Biochemist: The target is a GIY-YIG domain-containing protein from Gammaproteobacteria: MSGWFVYLIRTNRDTLYTGVTRDVERRFEEHSSGGPKAAKALRGRGPLSLEFQCAMRSKSDALKLEVEIKRWPKSRKEQLIRRGPPFLAEYLGKDYQGVAQVD

The starting binder is a nanobody: QLQLVESGGGLVQPGGSLRLSCAASGFTFYGYYMAWVRQPHGKGLEYIAQINGNGGDTYYSDSVKGRFTISRDNAKNTLYLQMNSLKPEDTAMYYCAKSVAGFPGSIQYKGQGTQVTVSS

Structure prediction before any mutation:
């Protein structure tokens, strides 16, 4: 397990922020604090909500997925949140293997 | 130090109502999806209801839709399940759960549970 995750955060303005980290809870707490470790796009946008997280096979796969999701319209991000990781096959190919194997 | 403590279970007649509560601590409660899951004796877990951090989006399984209502009070760090029109098949241990993702079936932690028994 690589220990890399892609995650989505919802702001108080109902926008969705995409990020990558090794520790989703720690990173979410950093963003929520509003301090110097918080992403500039999230400062002043609390309360924040963690809407999605997904373990990735590698750092490279996490970064690629982050770039891909950032290009998506909000409605597609909402579909990912609602449908979970299986939704990724629709836009990245049905043989997409960037998500970490789960027992 | 994460804790989820359920309460409000008990014995109730068919057609009755109960309200379950879950006191949460040790994490930023308002930021996470929360869920109720249940386990009938000798059976697997059933994911029955889910609510996002701000309370604006909910999910219910078909088995409880229309009868149960999930809600949260972020100022009190408390999750609720209002259960109406209870049936014997609702008899189970009910668990409060912190979800890992926004889709149904994702569970990171669950509490110790509270027993609900629906019996005439």

Where do they meet?

Structural biologist: Numbering runs sequentially along each chain, not by an antibody scheme. Binder Gly31, Tyr33, Val100 and Gly102 hydrogen-bond to a target strand at Leu50, Glu51 and Gln53. Binder Thr28, Tyr32, Lys98 and Gln108 meet a target helix bearing Glu25, Phe28 and Glu29. All structures and outcomes here are predictions, with no measurements behind them.

Biochemist: The first trial changes the binder's glycine 31 to aspartate, tyrosine 33 to lysine, valine 100 to alanine and phenylalanine 103 to histidine. Should that be avoided?

Structural biologist: The first three originally hold the strand, while Phe103 rests on target Gly84 and Pro85. Yes, predicted binding drops sharply. No reliable pose emerges, so the blame cannot be assigned.

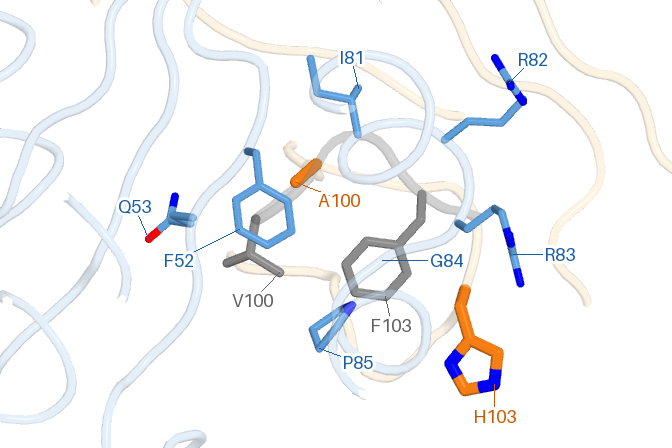
Phenylalanine 103 to histidine and valine 100 to alanine, overlaid on the earlier pose near target Gln53, Gly84 and Pro85, with old side chains gray, new ones orange and target residues blue. Each close-up shows one of several predicted models, with close polar atoms joined by dashes; the description keeps to bonds found in a majority of the models.

Biochemist: If we change tyrosine 32 to phenylalanine and glutamine 108 to valine, do we lose affinity?

Structural biologist: Tyr32 lies against target Glu25, Phe28 and Leu50, and Gln108 hydrogen-bonds to that glutamate. Yes, predicted affinity falls, and the pose is uncertain. Both mutations remove polar groups, which the acidic helix may prefer.

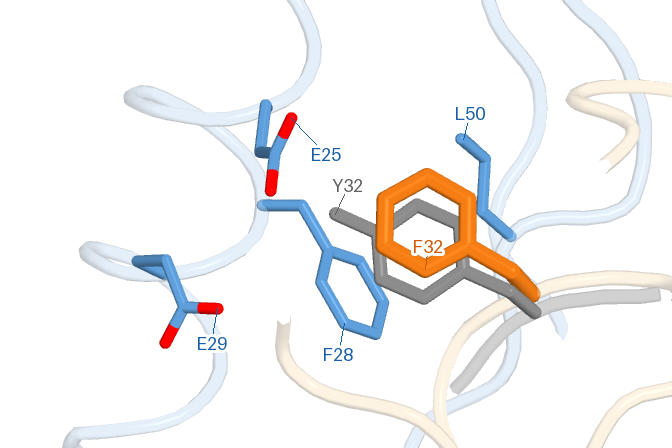
Tyrosine 32 to phenylalanine, beside target Glu25, Phe28, Glu29 and Leu50.

Biochemist: Is glutamine 108 to leucine alone an upgrade or a downgrade?

Structural biologist: This replaces only the amide bonded to target Glu25. It is a predicted downgrade, with no dependable pose. Leucine cannot make that hydrogen bond, which probably matters in the starting interface.

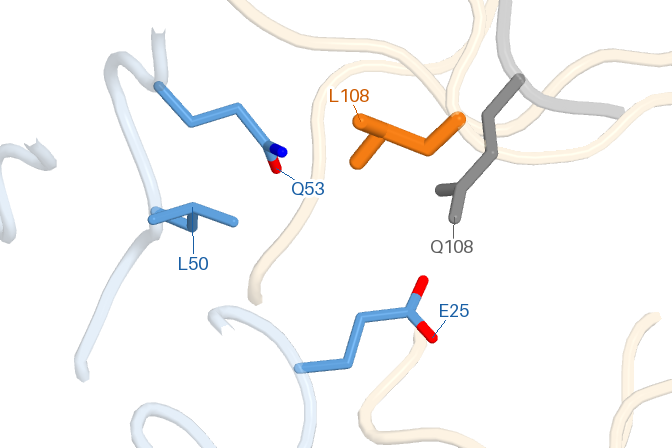
Glutamine 108 to leucine, near target Glu25, Leu50 and Gln53.

Biochemist: Should valine 100 to tyrosine be avoided?

Structural biologist: Val100 meets target Gln53 through packing and a backbone hydrogen bond. Not necessarily; the mutation is computed to be about neutral. Tyrosine makes both kinds of contact too, so its extra bulk apparently adds little.

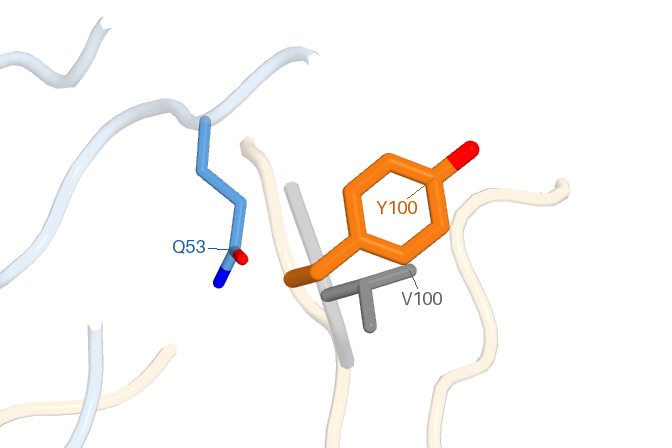
Valine 100 to tyrosine, beside target Gln53.

Biochemist: Does tyrosine 33 to phenylalanine cost affinity?

Structural biologist: Tyr33 leans on target Glu51 and hydrogen-bonds to it. No, predicted affinity is kept. Phenylalanine adds contact with target Ile81, perhaps offsetting the loss of that bond and of binder Val100's bond to the strand. Neither neutral mutation is carried forward.

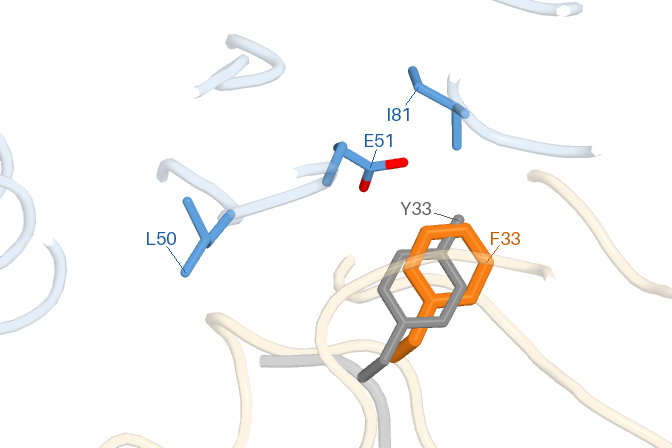
Tyrosine 33 to phenylalanine, near target Leu50, Glu51 and Ile81.

Biochemist: Take glycine 31 to phenylalanine, tyrosine 32 to glutamine, alanine 101 to glutamine and proline 104 to tryptophan. Upgrade or downgrade?

Structural biologist: Gly31 and Tyr32 both meet target Leu50; Ala101 grazes target Glu51 and Gln53, and Pro104 target Arg82. A large predicted downgrade, leaving no trustworthy pose. Bulk at position 31 might obstruct backbone pairing, but that mutation is not isolated.

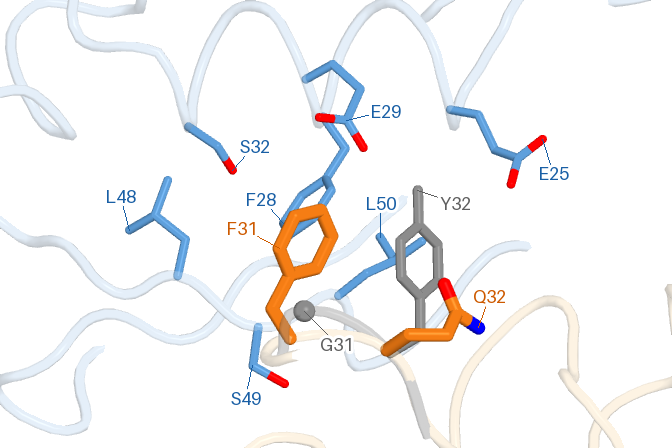
Glycine 31 to phenylalanine and tyrosine 32 to glutamine, overlaid on the earlier pose near target Phe28 and Leu50.

Biochemist: Should we avoid pairing tyrosine 32 to phenylalanine with lysine 98 to leucine?

Structural biologist: Tyr32 sits against the helix, where Lys98 forms a salt bridge with target Glu25. Yes, modelled binding drops steeply, and the pose is unresolved. The earlier pair containing Phe32 suffers less, which suggests that the lysine's charge matters.

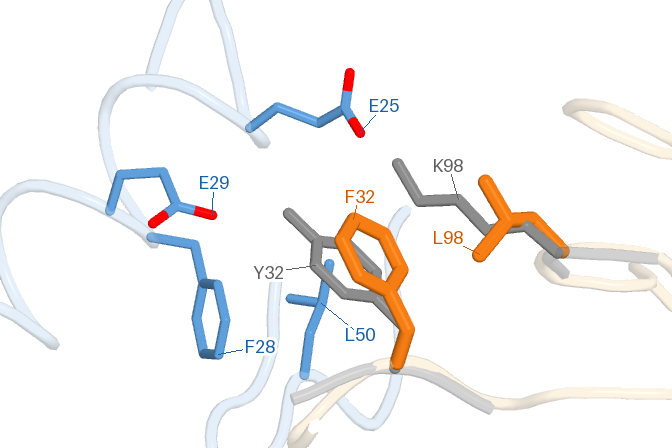
Tyrosine 32 to phenylalanine and lysine 98 to leucine, overlaid on the earlier pose near target Glu25 and Phe28.

Biochemist: With tyrosine 30 to proline and aspartate 57 to tyrosine, do we lose affinity?

Structural biologist: Tyr30 touches target Pro47, and Asp57 has no stable partner. No, predicted affinity rises greatly, making this the best design so far. Tyr57 packs against and hydrogen-bonds to target Arg10 and Asp14, plausibly widening the interface. Pro30 makes no lasting contact, but binder Asn52 now bonds to target Glu51, and binder Asn54 reaches target Pro47.

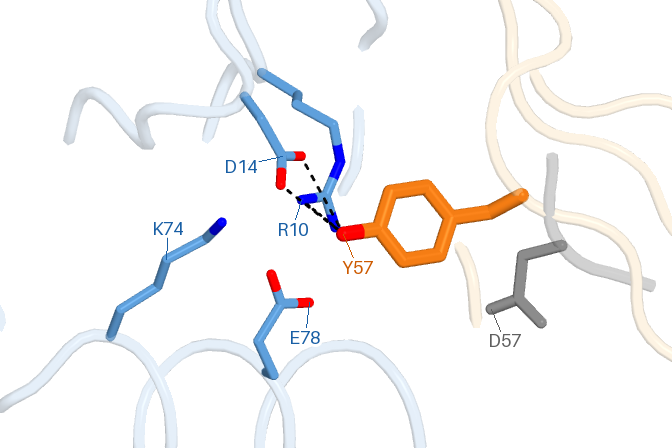
Aspartate 57 to tyrosine, near target Arg10, Asp14, Lys74 and Glu78.

Biochemist: Is reverting proline 30 to tyrosine an upgrade or a downgrade?

Structural biologist: The proline has no steady contact to give up. Still, a predicted downgrade. Tyrosine regains target Pro47, but binder Asn52, Gly53 and Asn54 lose contacts. Proline stays, and probably helps indirectly by shaping the binder's loops.

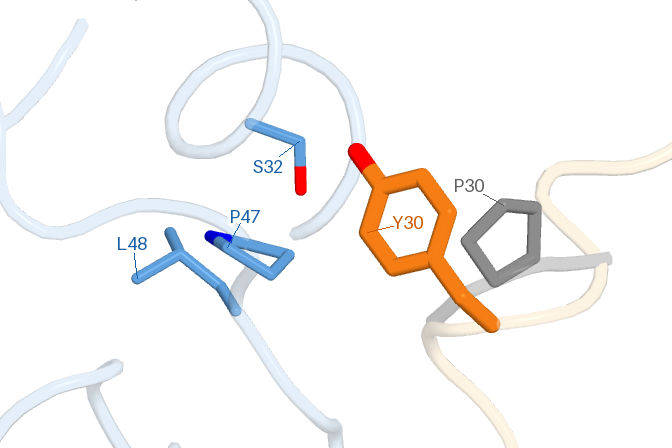
Proline 30 to tyrosine, near target Ser32, Pro47 and Leu48.

Biochemist: Should alanine 101 to proline be avoided?

Structural biologist: Ala101 now rests on target Phe52. No, it boosts predicted binding and joins the best design so far. Pro101 packs against target Glu51 and pairs backbones with target Gln53. The pose shifts, separating binder Asn54 from target Pro47 and binder Tyr57 from target Arg10. Proline's restricted backbone may hold the loop in a shape that fits the strand.

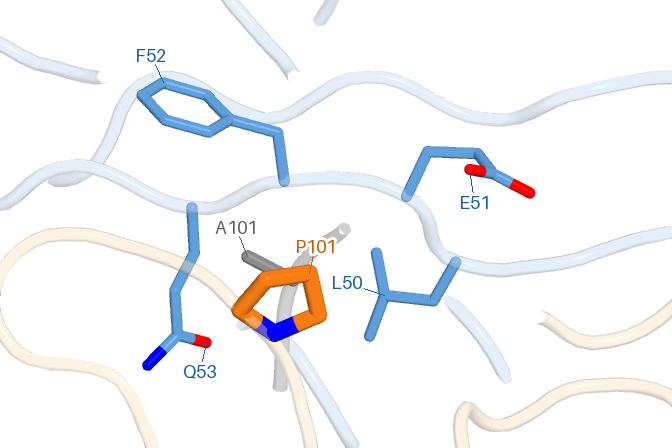
Alanine 101 to proline, along target Leu50 through Gln53.

Biochemist: Do we lose affinity with tyrosine 33 to phenylalanine, valine 100 to lysine, phenylalanine 103 to glutamate and proline 104 to glutamine?

Structural biologist: Tyr33 bonds to target Glu51 and Arg82, and the other three meet target Gln53. Phe103 also pairs with target Ala55 and nestles against target Pro85, Val99 and Val102. Yes, predicted affinity falls. Phe33 and Lys100 retain some packing, but Glu103 only brushes the target and Gln104 disengages. A charge probably suits that hydrophobic patch poorly, though any of the mutations could contribute.

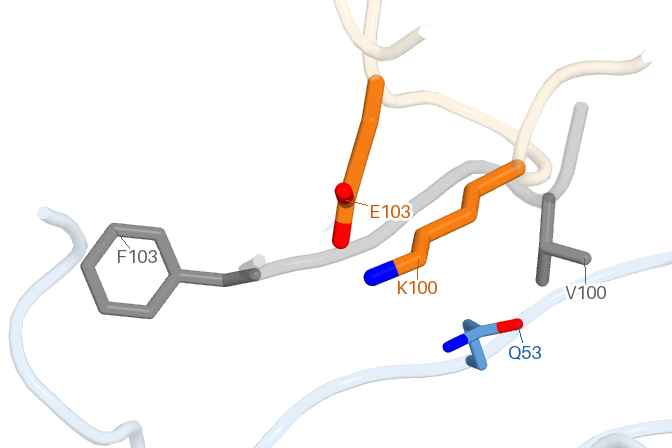
Phenylalanine 103 to glutamate and valine 100 to lysine near target Gln53, with the old binder overlaid on the new pose.

Biochemist: And phenylalanine 103 to tyrosine alone: upgrade or downgrade?

Structural biologist: This adds a hydroxyl to the ring on that patch. A large predicted downgrade. Tyr103 touches target Cys54 and Pro85 and bonds to the backbone of target Ala55, but loses both valines and the pairing with target Gln53. The patch seems to favor a nonpolar ring.

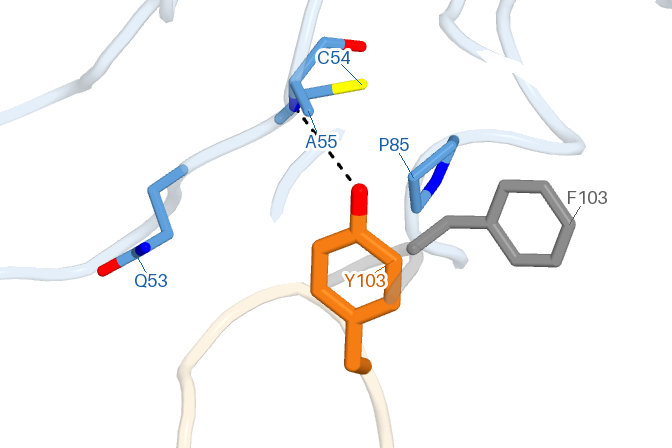
Phenylalanine 103 to tyrosine near target Cys54, Ala55 and Pro85, with the old binder overlaid on the new pose.

Biochemist: Should we avoid combining tyrosine 33 to tryptophan, glycine 56 to arginine, valine 100 to threonine and glutamine 108 to leucine?

Structural biologist: Tyr33 holds target Glu51 and Arg82, Gly56 has no regular partner, Val100 touches target Leu50 and Gln53, and Gln108 now only skims target Glu25. No, predicted binding improves, and all four enter the best design so far.

Trp33 bonds to the backbone of target Leu50 and covers target Glu51 and Ile81. Arg56 forms salt bridges with target Asp14 and Glu78, although the target's positive Arg10 and Lys74 are close. Thr100 keeps target Gln53. Binder Gly53 and Tyr59 gain hydrogen bonds as Thr28 loses its own. The bridges and broader ring may explain the gain, but neither is isolated. Leu108 is perhaps tolerated because the glutamine's bond is already gone.

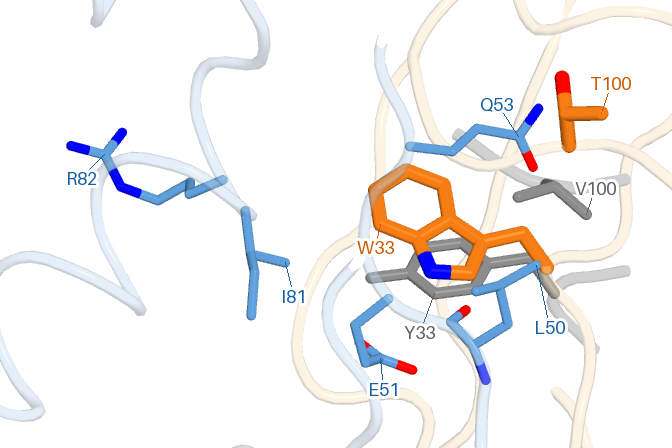
Tyrosine 33 to tryptophan and valine 100 to threonine, near target Leu50, Glu51, Gln53 and Ile81.

Biochemist: Do we lose affinity with asparagine 52 to histidine, glycine 53 to asparagine, tyrosine 59 to phenylalanine and threonine 100 to asparagine?

Structural biologist: Asn52 and Gly53 bond to target Glu51, Tyr59 bonds to the backbone of target Arg82, and Thr100 contacts target Gln53. Yes, computed affinity falls heavily, with no credible pose. Disturbing those hydrogen bonds together is a possible cause.

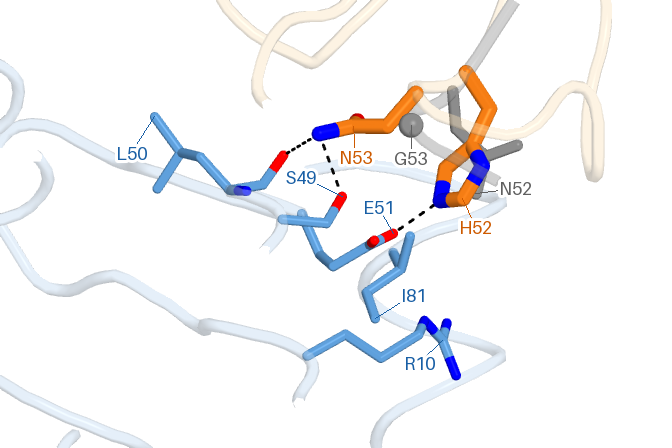
Glycine 53 to asparagine and asparagine 52 to histidine, near target Ser49, Leu50 and Glu51.

Biochemist: How about proline 30 to asparagine, glycine 31 to leucine, arginine 56 to glutamate and tyrosine 59 to glutamine: upgrade or downgrade?

Structural biologist: Pro30 grazes target Leu48 and Ser49, Gly31 pairs with target Leu50, Arg56 makes its salt bridges, and Tyr59 lies on target Arg82. A large predicted downgrade, without a settled pose. Glutamate could repel target Asp14 and Glu78, and leucine could crowd the strand, but the effects cannot be separated.

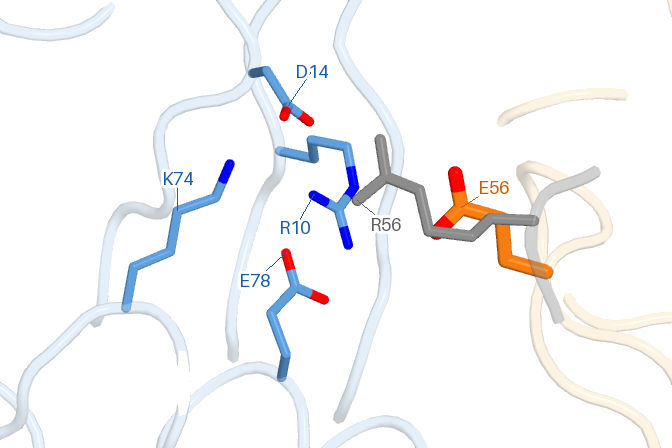
Arginine 56 to glutamate, among target Arg10, Asp14, Lys74 and Glu78.

Biochemist: Should tyrosine 32 to glutamate with tyrosine 57 to histidine be avoided?

Structural biologist: Tyr32 now rests on target Phe28 and bonds to target Glu29; Tyr57 bonds to target Glu78 and lies across target Ile81 and Arg82. Yes, expected binding drops greatly. In a shifted pose, Glu32 hardly reaches the target, His57 meets target Arg10 and Asp14, and binder Trp33 and Gly53 lose contacts. An acid probably fits badly beside the acidic helix, though histidine may share the blame.

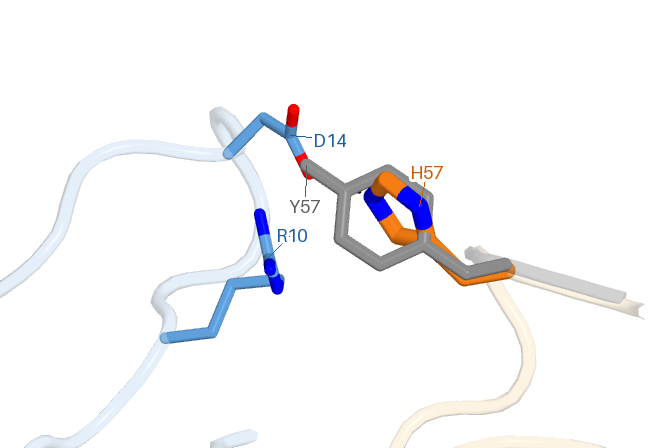
Tyrosine 57 to histidine near target Arg10 and Asp14, with the old binder overlaid on the new pose.

Biochemist: If we change asparagine 52 to aspartate and proline 101 to arginine, do we lose affinity?

Structural biologist: Asn52 bonds to target Glu51, and Pro101 lies along target Leu50 through Gln53. Yes, predicted affinity falls. Arg101 bonds to the backbones of target Gln53, Ile81 and Arg82, but Asp52 puts a negative charge beside target Glu51, and neighboring contacts rearrange. Repulsion and lost rigidity may outweigh the new bonds.

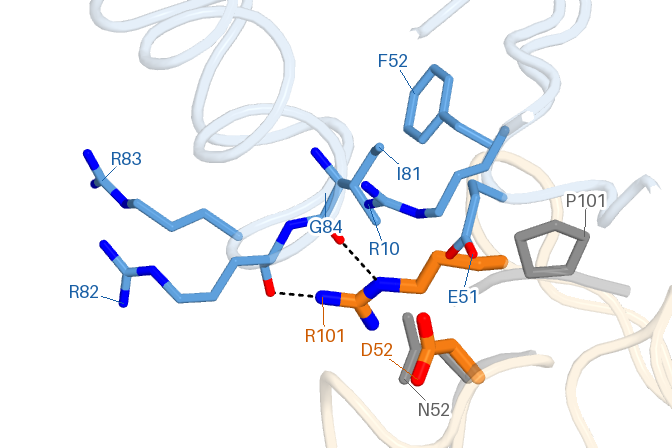
Proline 101 to arginine and asparagine 52 to aspartate, near target Glu51, Ile81 and Arg82.

Biochemist: Which design is best overall?

Structural biologist: The one carrying Pro30, Trp33, Arg56, Tyr57, Thr100, Pro101 and Leu108. Its interface is confidently modelled, and it is predicted to bind far better than the start: QLQLVESGGGLVQPGGSLRLSCAASGFTFPGYWMAWVRQPHGKGLEYIAQINGNGRYTYYSDSVKGRFTISRDNAKNTLYLQMNSLKPEDTAMYYCAKSTPGFPGSILYKGQGTQVTVSS

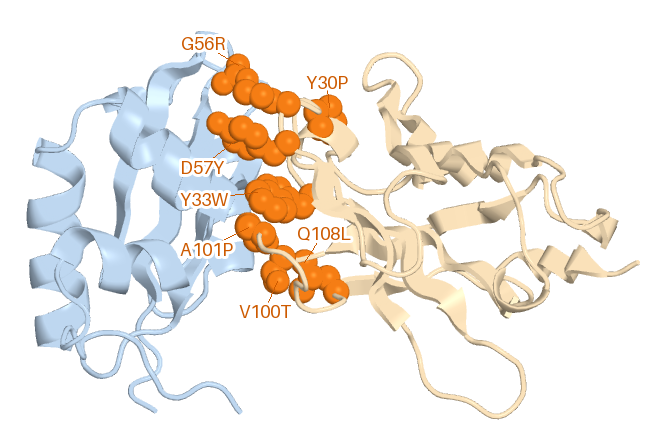
The whole final complex, target pale blue and binder pale orange, with side chains that differ from the start as orange spheres.

Biochemist: What does this target want from a binder?

Structural biologist: The predictions favor a close fit along the target strand from Leu50 to Gln53, using binder glycines at 31 and 53, an aromatic ring at 33, a neutral amide at 52 and proline at 101. Proline at 30 seems to support that fit, while position 100 is more permissive.

On one flank, they favor binder Tyr32 and a positive Lys98 against the acidic helix. On the other, binder Arg56 bridges target Asp14 and Glu78, while binder Tyr57 and Tyr59 offer rings and hydrogen bonds around target Arg82. Several of these preferences rest on combined mutations.

They disfavor polar replacements for binder Phe103, although it is not among the final model's main contacts. More tentatively, they argue against bulk at binder position 31, losing the charge at 98, and acids at 32, 52 or 56, which would face the target's own carboxylates.